# Minibinder design against a DUF2384 domain from Xanthomonadaceae

The target was a DUF2384 domain-containing protein from Xanthomonadaceae, and the sequence used may be just one domain of it.

Target sequence: MSDRDDWDRFVAAIATEWVDNPTTRKILQLTSDKDLAMAIWACLRSQSLEWMQRAVPVLDGARPIDMLSSESAKDKLRWVLISNPWW

The site combined helical surfaces with a tryptophan-rich loop at the target's C-terminus. Nonpolar target residues such as F10, L44 and I82 lay among charged ones, including R9, E17 and R45.

The starting design was a helical minibinder of 75 residues: SREAVRVLRELLSEFEMPRIREAFEKAIRAIEREEDEAYIAVPINQAKATFLALAANLPPGEVRRIKRKLDALVQ

The predicted pose of the binder on its target:
Amino acid sequence: MSDRDDWDRFVAAIATEWVDNPTTRKILQLTSDKDLAMAIWACLRSQSLEWMQRAVPVLDGARPIDMLSSESAKDKLRWVLISNPWW
Amino acid sequence: SREAVRVLRELLSEFEMPRIREAFEKAIRAIEREEDEAYIAVPINQAKATFLALAANLPPGEVRRIKRKLDALVQ
């Protein structure tokens, strides 16, 4: 099964946790990618926006918000969100 | 939180599927390493999301039970 199929299954499983609120609207605005926004919200909840601006050790100190510029960079975010942790 | 780790270990003992077991093991390790209480919920939510993605062959009642246990840890 491909990594993309794993991502699609993950997003499908957590899609019902998405809600419309000021935080989720901002996540969607920043990512311009609904699936990615849903995964960030499902994992980080009220910490989503802080996490996006935080230097994250598993990303070699990169900030998630700076990794939205290409599908290759976003794939690293996807991997972090579906596989693990932490910090 | 010792309660979160205890619940995750109990859940770990209920599953043989390697990917589900790995999800709970990773959450336990992350909680044991994390000192920021605000971020303890993150590994729990990730384990829940991974479990839900892998739970296609489980009875819906079991899926709901496990989801409720994990949700209680982050409330």

All structures and binding outcomes here were computed, and none was measured. In each round, a script mutated the best design so far, called the parent, and the variant was compared with it.

## Helix 3 and its neighbours

Round 1 made a single mutation, L52F, in the binder's helix 3, where the leucine had only grazed target A13 and E17. Predicted affinity fell sharply. The model could not place the variant reliably, so there were no new contacts to read. A rigid aromatic ring may have fitted poorly where leucine sat close to the target helix.

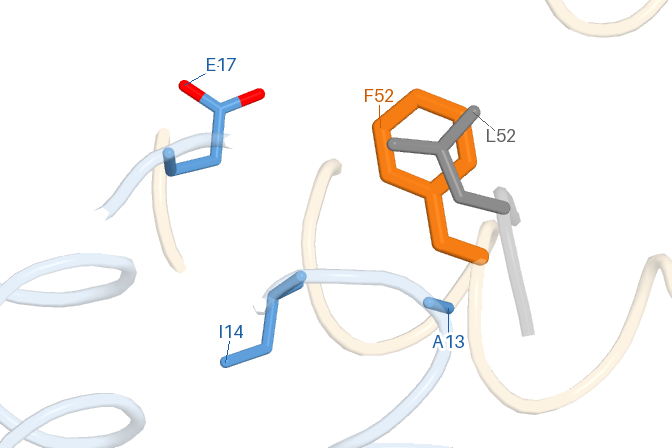
L52F beside target A13, I14 and E17, with the old side chain in gray, the new one in orange and target residues in blue. Only one of the repeated predictions is pictured each time, with dashes for its possible hydrogen bonds; the description keeps to bonds found in a majority of the models.

Round 2 combined A49R + L52V + K67Y. Binder A49 had rested against target F10, L52 had brushed target A13 and E17, and K67, in helix 4, had lightly touched that same glutamate. The variant ranked far worse and had no dependable binding pose. A long, charged arginine seemed a poor match for a spot where a methyl group met an aromatic ring, though the other mutations could have contributed.

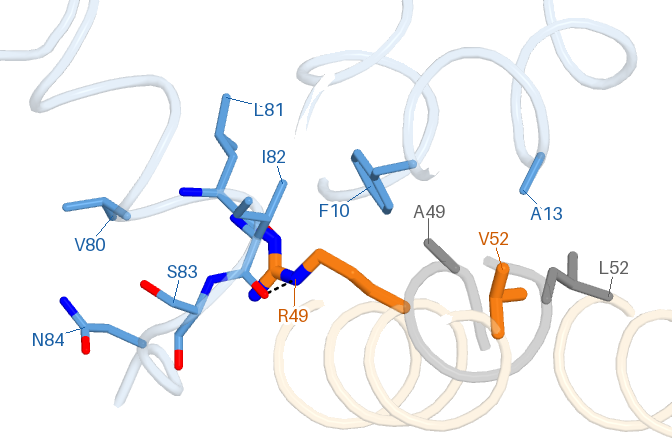
A49R + L52V, with target F10, A13 and the stretch from V80 to N84.

In round 3, the mutations were E34L + Q46Y + A49V. The binder's loop residue E34 had no lasting target contact, and its A49 lay against target F10. Binder Q46 had touched target C43 and N84 while hydrogen bonding to the backbone of V80 and L81. By the model, this variant was less likely to bind. Its placement was uncertain, but tyrosine could hardly have reproduced the bonding geometry of the glutamine amide.

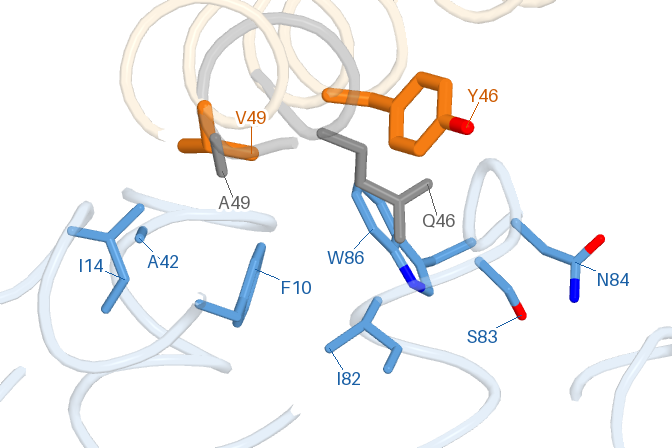
Q46Y + A49V among target residues including F10, I82, N84 and W86.

Round 4 put nonpolar residues along helix 3 with N45L + Q46I + T50V + L52M. Binder N45 and Q46 had both met target C43, with the glutamine also bonding to the target backbone. Binder T50 had skimmed target F10 and I82, and L52 had skimmed A13 and E17. Predicted affinity was much lower, and no credible complex emerged. Removing so many polar groups may have left target backbone atoms without partners.

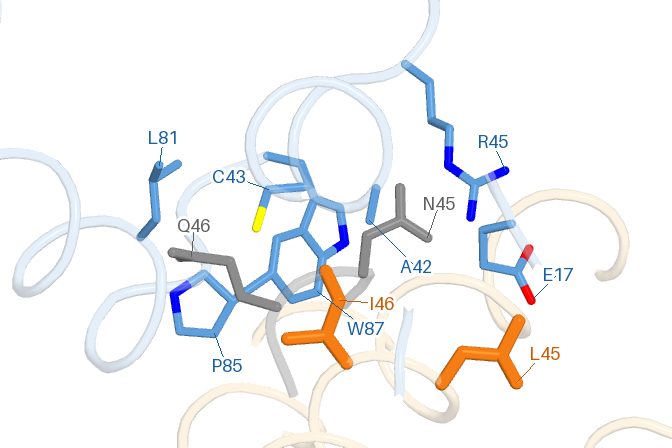
Q46I + N45L, with nearby target residues including C43, R45 and L81.

K26R + V42I + N45R followed in round 5. Binder K26, in helix 2, had touched target N84 and hydrogen bonded to the backbone of S83. In helix 3, V42 had leaned on target L44 and N45 on target C43. The set was expected to hurt binding badly, and the model settled on no clear pose. One possible cause was the added positive charge near the target's own R45.

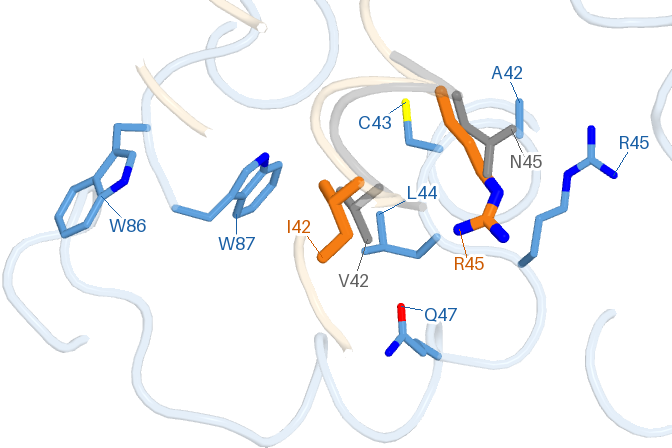
V42I + N45R near target C43, L44, R45 and Q47.

Round 6 tested F15V + K26R + A49F + A53Y. Binder F15 was a loop residue without a steady target partner, K26 had engaged target S83 and N84, and both alanines had faced target F10. This design ranked far below the parent and could not be docked with confidence. Two large rings a helical turn apart may have crowded target F10, although neither could be blamed individually.

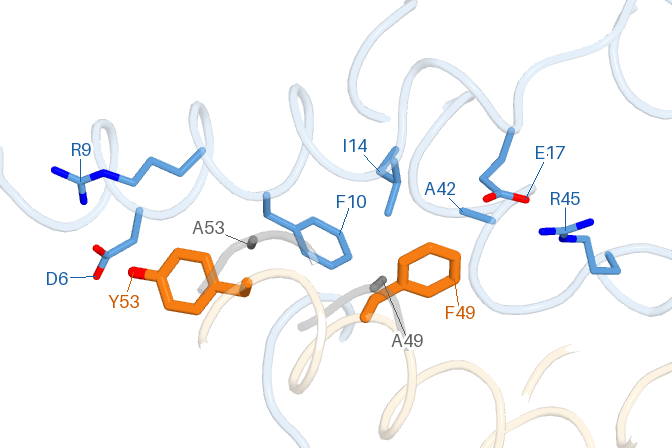
A49F + A53Y beside target residues including D6, R9, F10 and I14.

Round 7 brought E34K + Y39F + K48E + A49K. Binder E34 had stayed clear of the target, while Y39 had contacted target Q47, W51 and R54, with a hydrogen bond to the arginine. Binder K48 had formed a salt bridge with target E17, close to target R45, and A49 had touched F10. Predicted affinity fell steeply, with no trustworthy structure to explain it. The mutations removed the tyrosine hydroxyl, set an acid opposite target E17 and placed a charge by F10, all plausible costs.

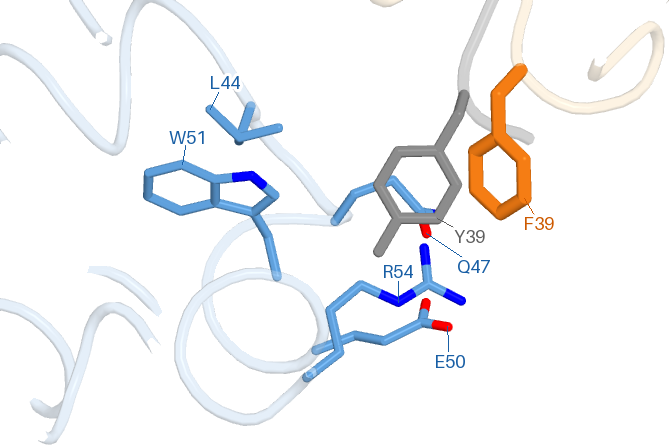
Y39F with target L44, Q47, E50, W51 and R54.

## The binder's loops and the faces toward target R9 and W86

Round 8 reversed one charge with E35R, in the binder loop before helix 3. The glutamate had made no persistent contact with the target. The variant ranked better and became the parent. Arginine made no persistent contact either, so the interface did not explain the gain. Relief of repulsion within this acidic binder loop was one possibility.

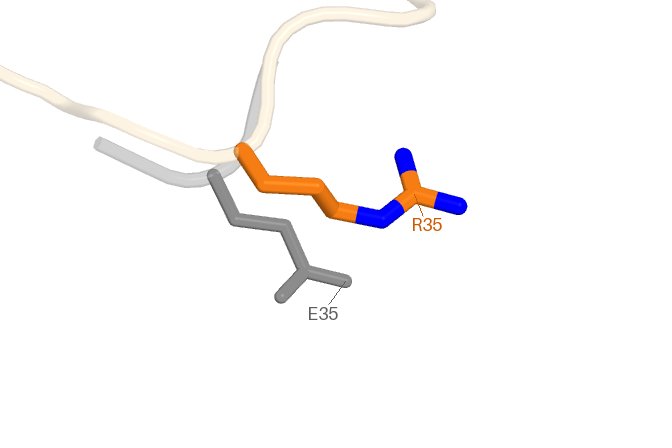
E35R, with no target residue close enough to be drawn.

Round 9 introduced P43T + Q46K + L52F + A53D, all in helix 3. Binder P43 had grazed target N84 and W87, and Q46 still held its contacts with target C43, N84 and the backbone. Binder L52 had brushed target A13, and in this parent A53 lay against target R9. The model judged the variant far less likely to bind and gave it no reliable position. L52F had already been costly alone, and losing the glutamine amide may have added to the damage.

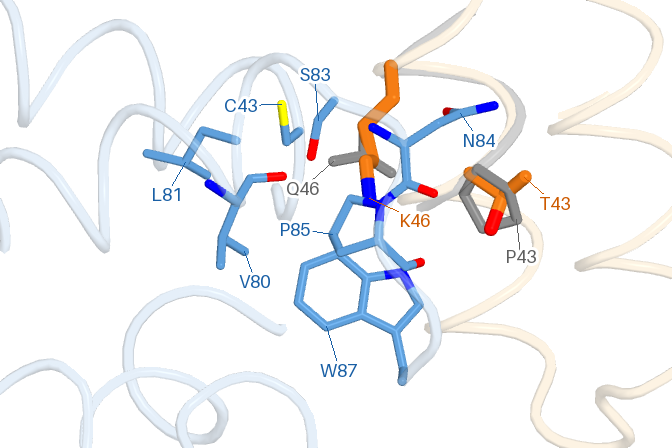
Q46K + P43T laid onto the parent's pose, near target C43, V80, L81, N84 and W87.

Round 10 changed the same helix with P43H + A47L + A53Y. Binder P43 had only slight contact with target N84 and W87, as A47 did with N84, while A53 met target R9. Predicted affinity rose greatly, and all three mutations were carried forward.

Binder H43 now lay against target W86, and Y53 spread across target R9, F10 and I82, while L47 had no regular target partner. Binder Q46 gained a hydrogen bond to target W86, and binder N45 moved from target C43 to R45. Contacts of binder K26 with target N84 and of binder Y39 with target E50 disappeared. The new rings probably covered surface that proline and alanine could not reach, but the credit belonged to the set. A53Y had also appeared in round 6, so its value may have depended on its companions, such as a small residue at binder position 49.

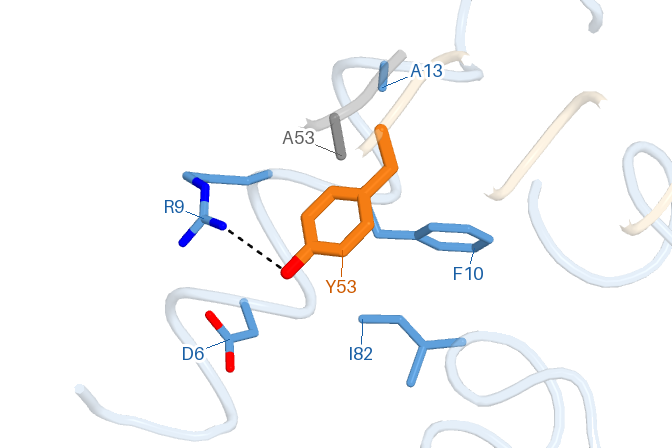
A53Y with target D6, R9, F10, A13 and I82.

Round 11 applied F15L + D36S + A56E + L70I. Of the old binder residues, only the loop residue D36 had reached the target, lightly touching R54. F15 and A56, also in loops, and L70 in helix 4 had no consistent contact with it. Predicted affinity was higher, and this variant took over as parent.

Binder E56 formed a salt bridge with target R9, while the other new residues made no steady contact. Binder T50 also gained a hydrogen bond to target N84, and L52 settled against target A13. The charge pair was the most direct explanation, though it was not tested alone.

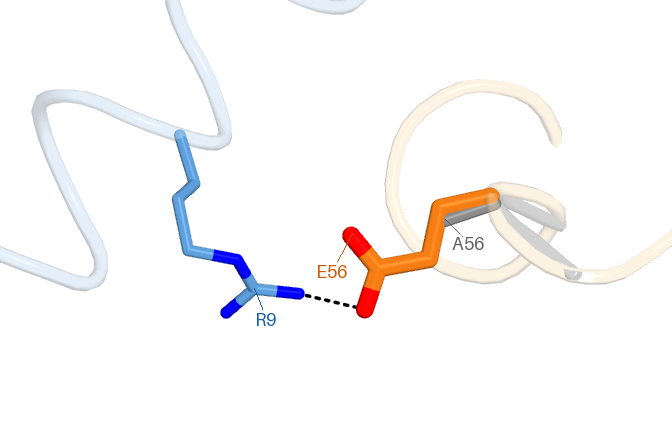
A56E beside target R9.

## Contacts with target L44, the C-terminal loop and the first helix

Round 12 tried V42I by itself, at a helix 3 valine that rested on target L44 and Q47. The variant ranked worse. Isoleucine touched the same residues, so the contacts offered no explanation. Its extra carbon may simply have been awkward in a space that valine already filled.

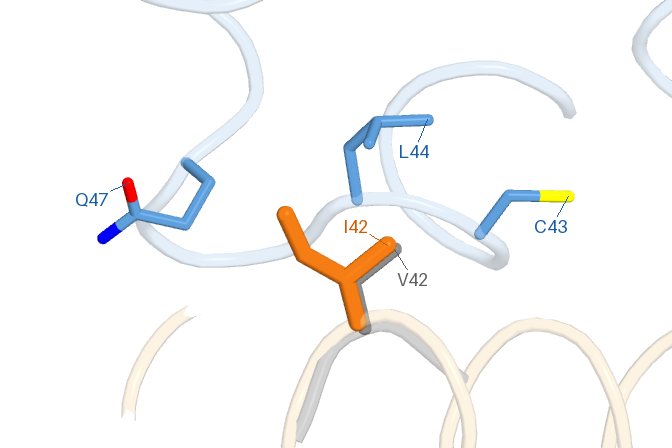
V42I with target C43, L44 and Q47.

Round 13 comprised R33N + T50F + K67R. Binder R33, in helix 2, had just reached target W87. Binder T50 had touched and hydrogen bonded to target N84, and K67 by now formed a salt bridge with target E17. Predicted affinity fell a long way, and the binding mode became uncertain. T50F was the likeliest suspect, since it replaced a small hydrogen-bonding side chain with a bulky nonpolar ring.

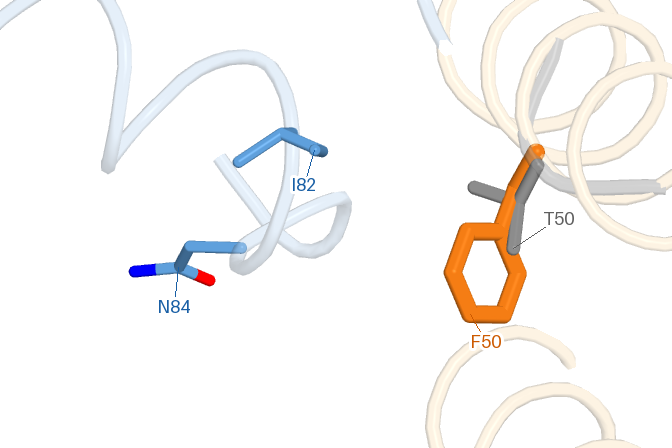
T50F next to target I82 and N84.

Round 14 made the lone mutation H43I, where the binder's histidine had lain against target W86. This was expected to hurt binding. Isoleucine contacted target W87 instead, suggesting that the flat imidazole suited W86 better than a branched aliphatic group did.

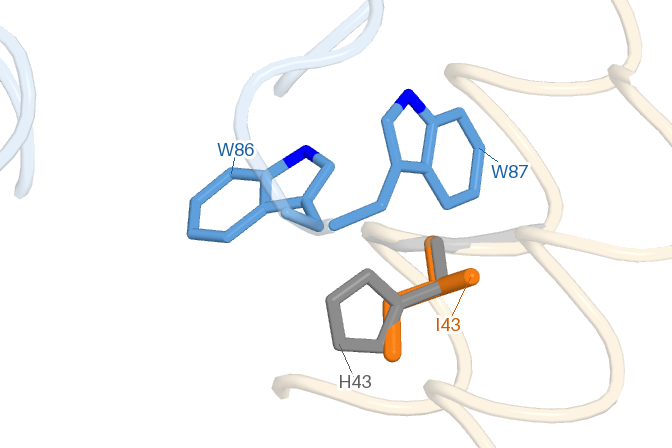
H43I with target W86 and W87.

Round 15 joined R29T + T50S + Y53W + E56A. Binder R29, in helix 2, had no stable target contact, and T50 had bonded to target N84. Binder Y53 had covered target R9, F10 and I82, and E56 had paired with R9. The design ranked much worse.

Binder W53 kept the tyrosine's partners and added target D6, and Q46 picked up target P85. However, binder S50 merely brushed target I82, while T29 and A56 made no lasting contact. Losing the hydrogen bond and salt bridge probably outweighed any added coverage, so tryptophan's own effect remained unclear.

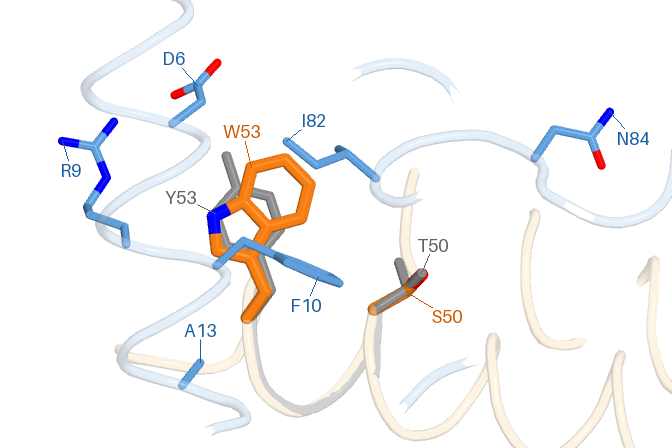
Y53W + T50S with target D6, R9, F10, A13, I82 and N84.

Round 16 returned to binder L52, now seated against target A13, with the single mutation L52N. Predicted affinity was far lower. Asparagine still touched A13, but the surrounding interface shifted. Binder Q46 lost its packing with target W86, T50 its hydrogen bond to target N84, and K67 its salt bridge with target E17. New contacts, binder H43 with target W87 and hydrogen bonds from Q46 to the target's V80 backbone and Y53 to target D6, evidently did not compensate. Together with round 1, this suggested that leucine's shape and nonpolar character both helped seat helix 3.

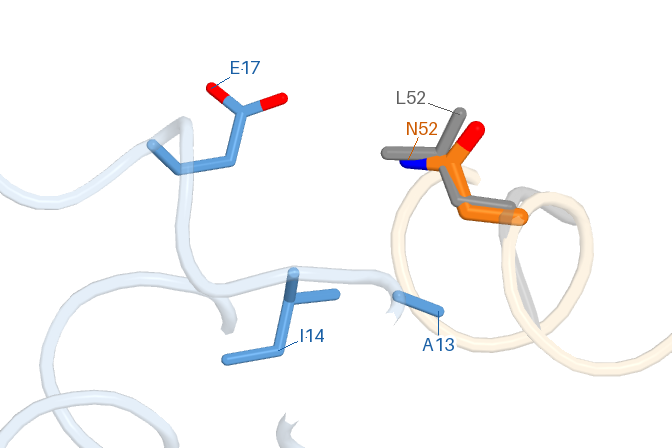
L52N with target A13, I14 and E17.

## The whole interface

The best design came from round 11 and carried F15L + E35R + D36S + P43H + A47L + A53Y + A56E + L70I. It ranked far better than the start, and its interface was modelled with confidence.

Final sequence: SREAVRVLRELLSELEMPRIREAFEKAIRAIERERSEAYIAVHINQLKATFLYLAENLPPGEVRRIKRKIDALVQ

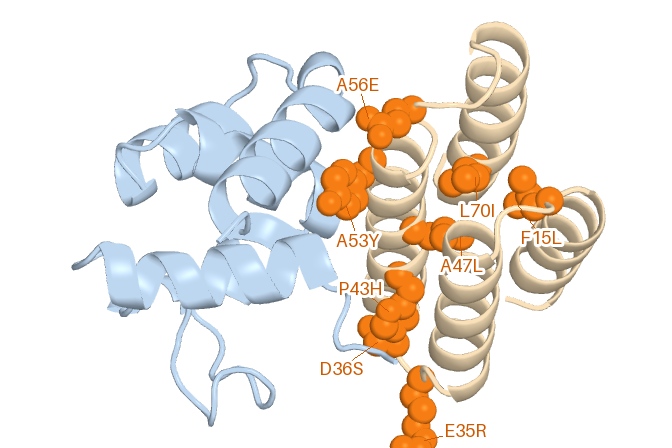
The final complex, with the target in pale blue, the binder in pale orange and side chains that differ from the start as orange spheres.

The predictions favored an interface carried by the binder's helix 3. They preferred valine at binder position 42 against target L44 and Q47, histidine at 43 against target W86, and leucine at 52 against target A13, each supported by single mutations. Evidence from combinations pointed to a small alanine at 49 facing target F10 and a tyrosine at 53 covering target R9, F10 and I82.

The favored design also kept polar partners: binder Q46 bonded to target N84 and W86, and binder T50 to N84. Its charges complemented the target's, with binder K48 and K67 meeting target E17 and binder E56 meeting target R9. Binder Y39 lay against target Q47 and R54, while helix 2 supported the target's terminal tryptophans through K26, A27 and A30.

The predictions argued against enlarging binder V42, exchanging H43 for an aliphatic residue, or putting an aromatic or polar residue at position 52. Every variant that replaced binder Q46, A49 or T50 also ranked worse, although always alongside other mutations.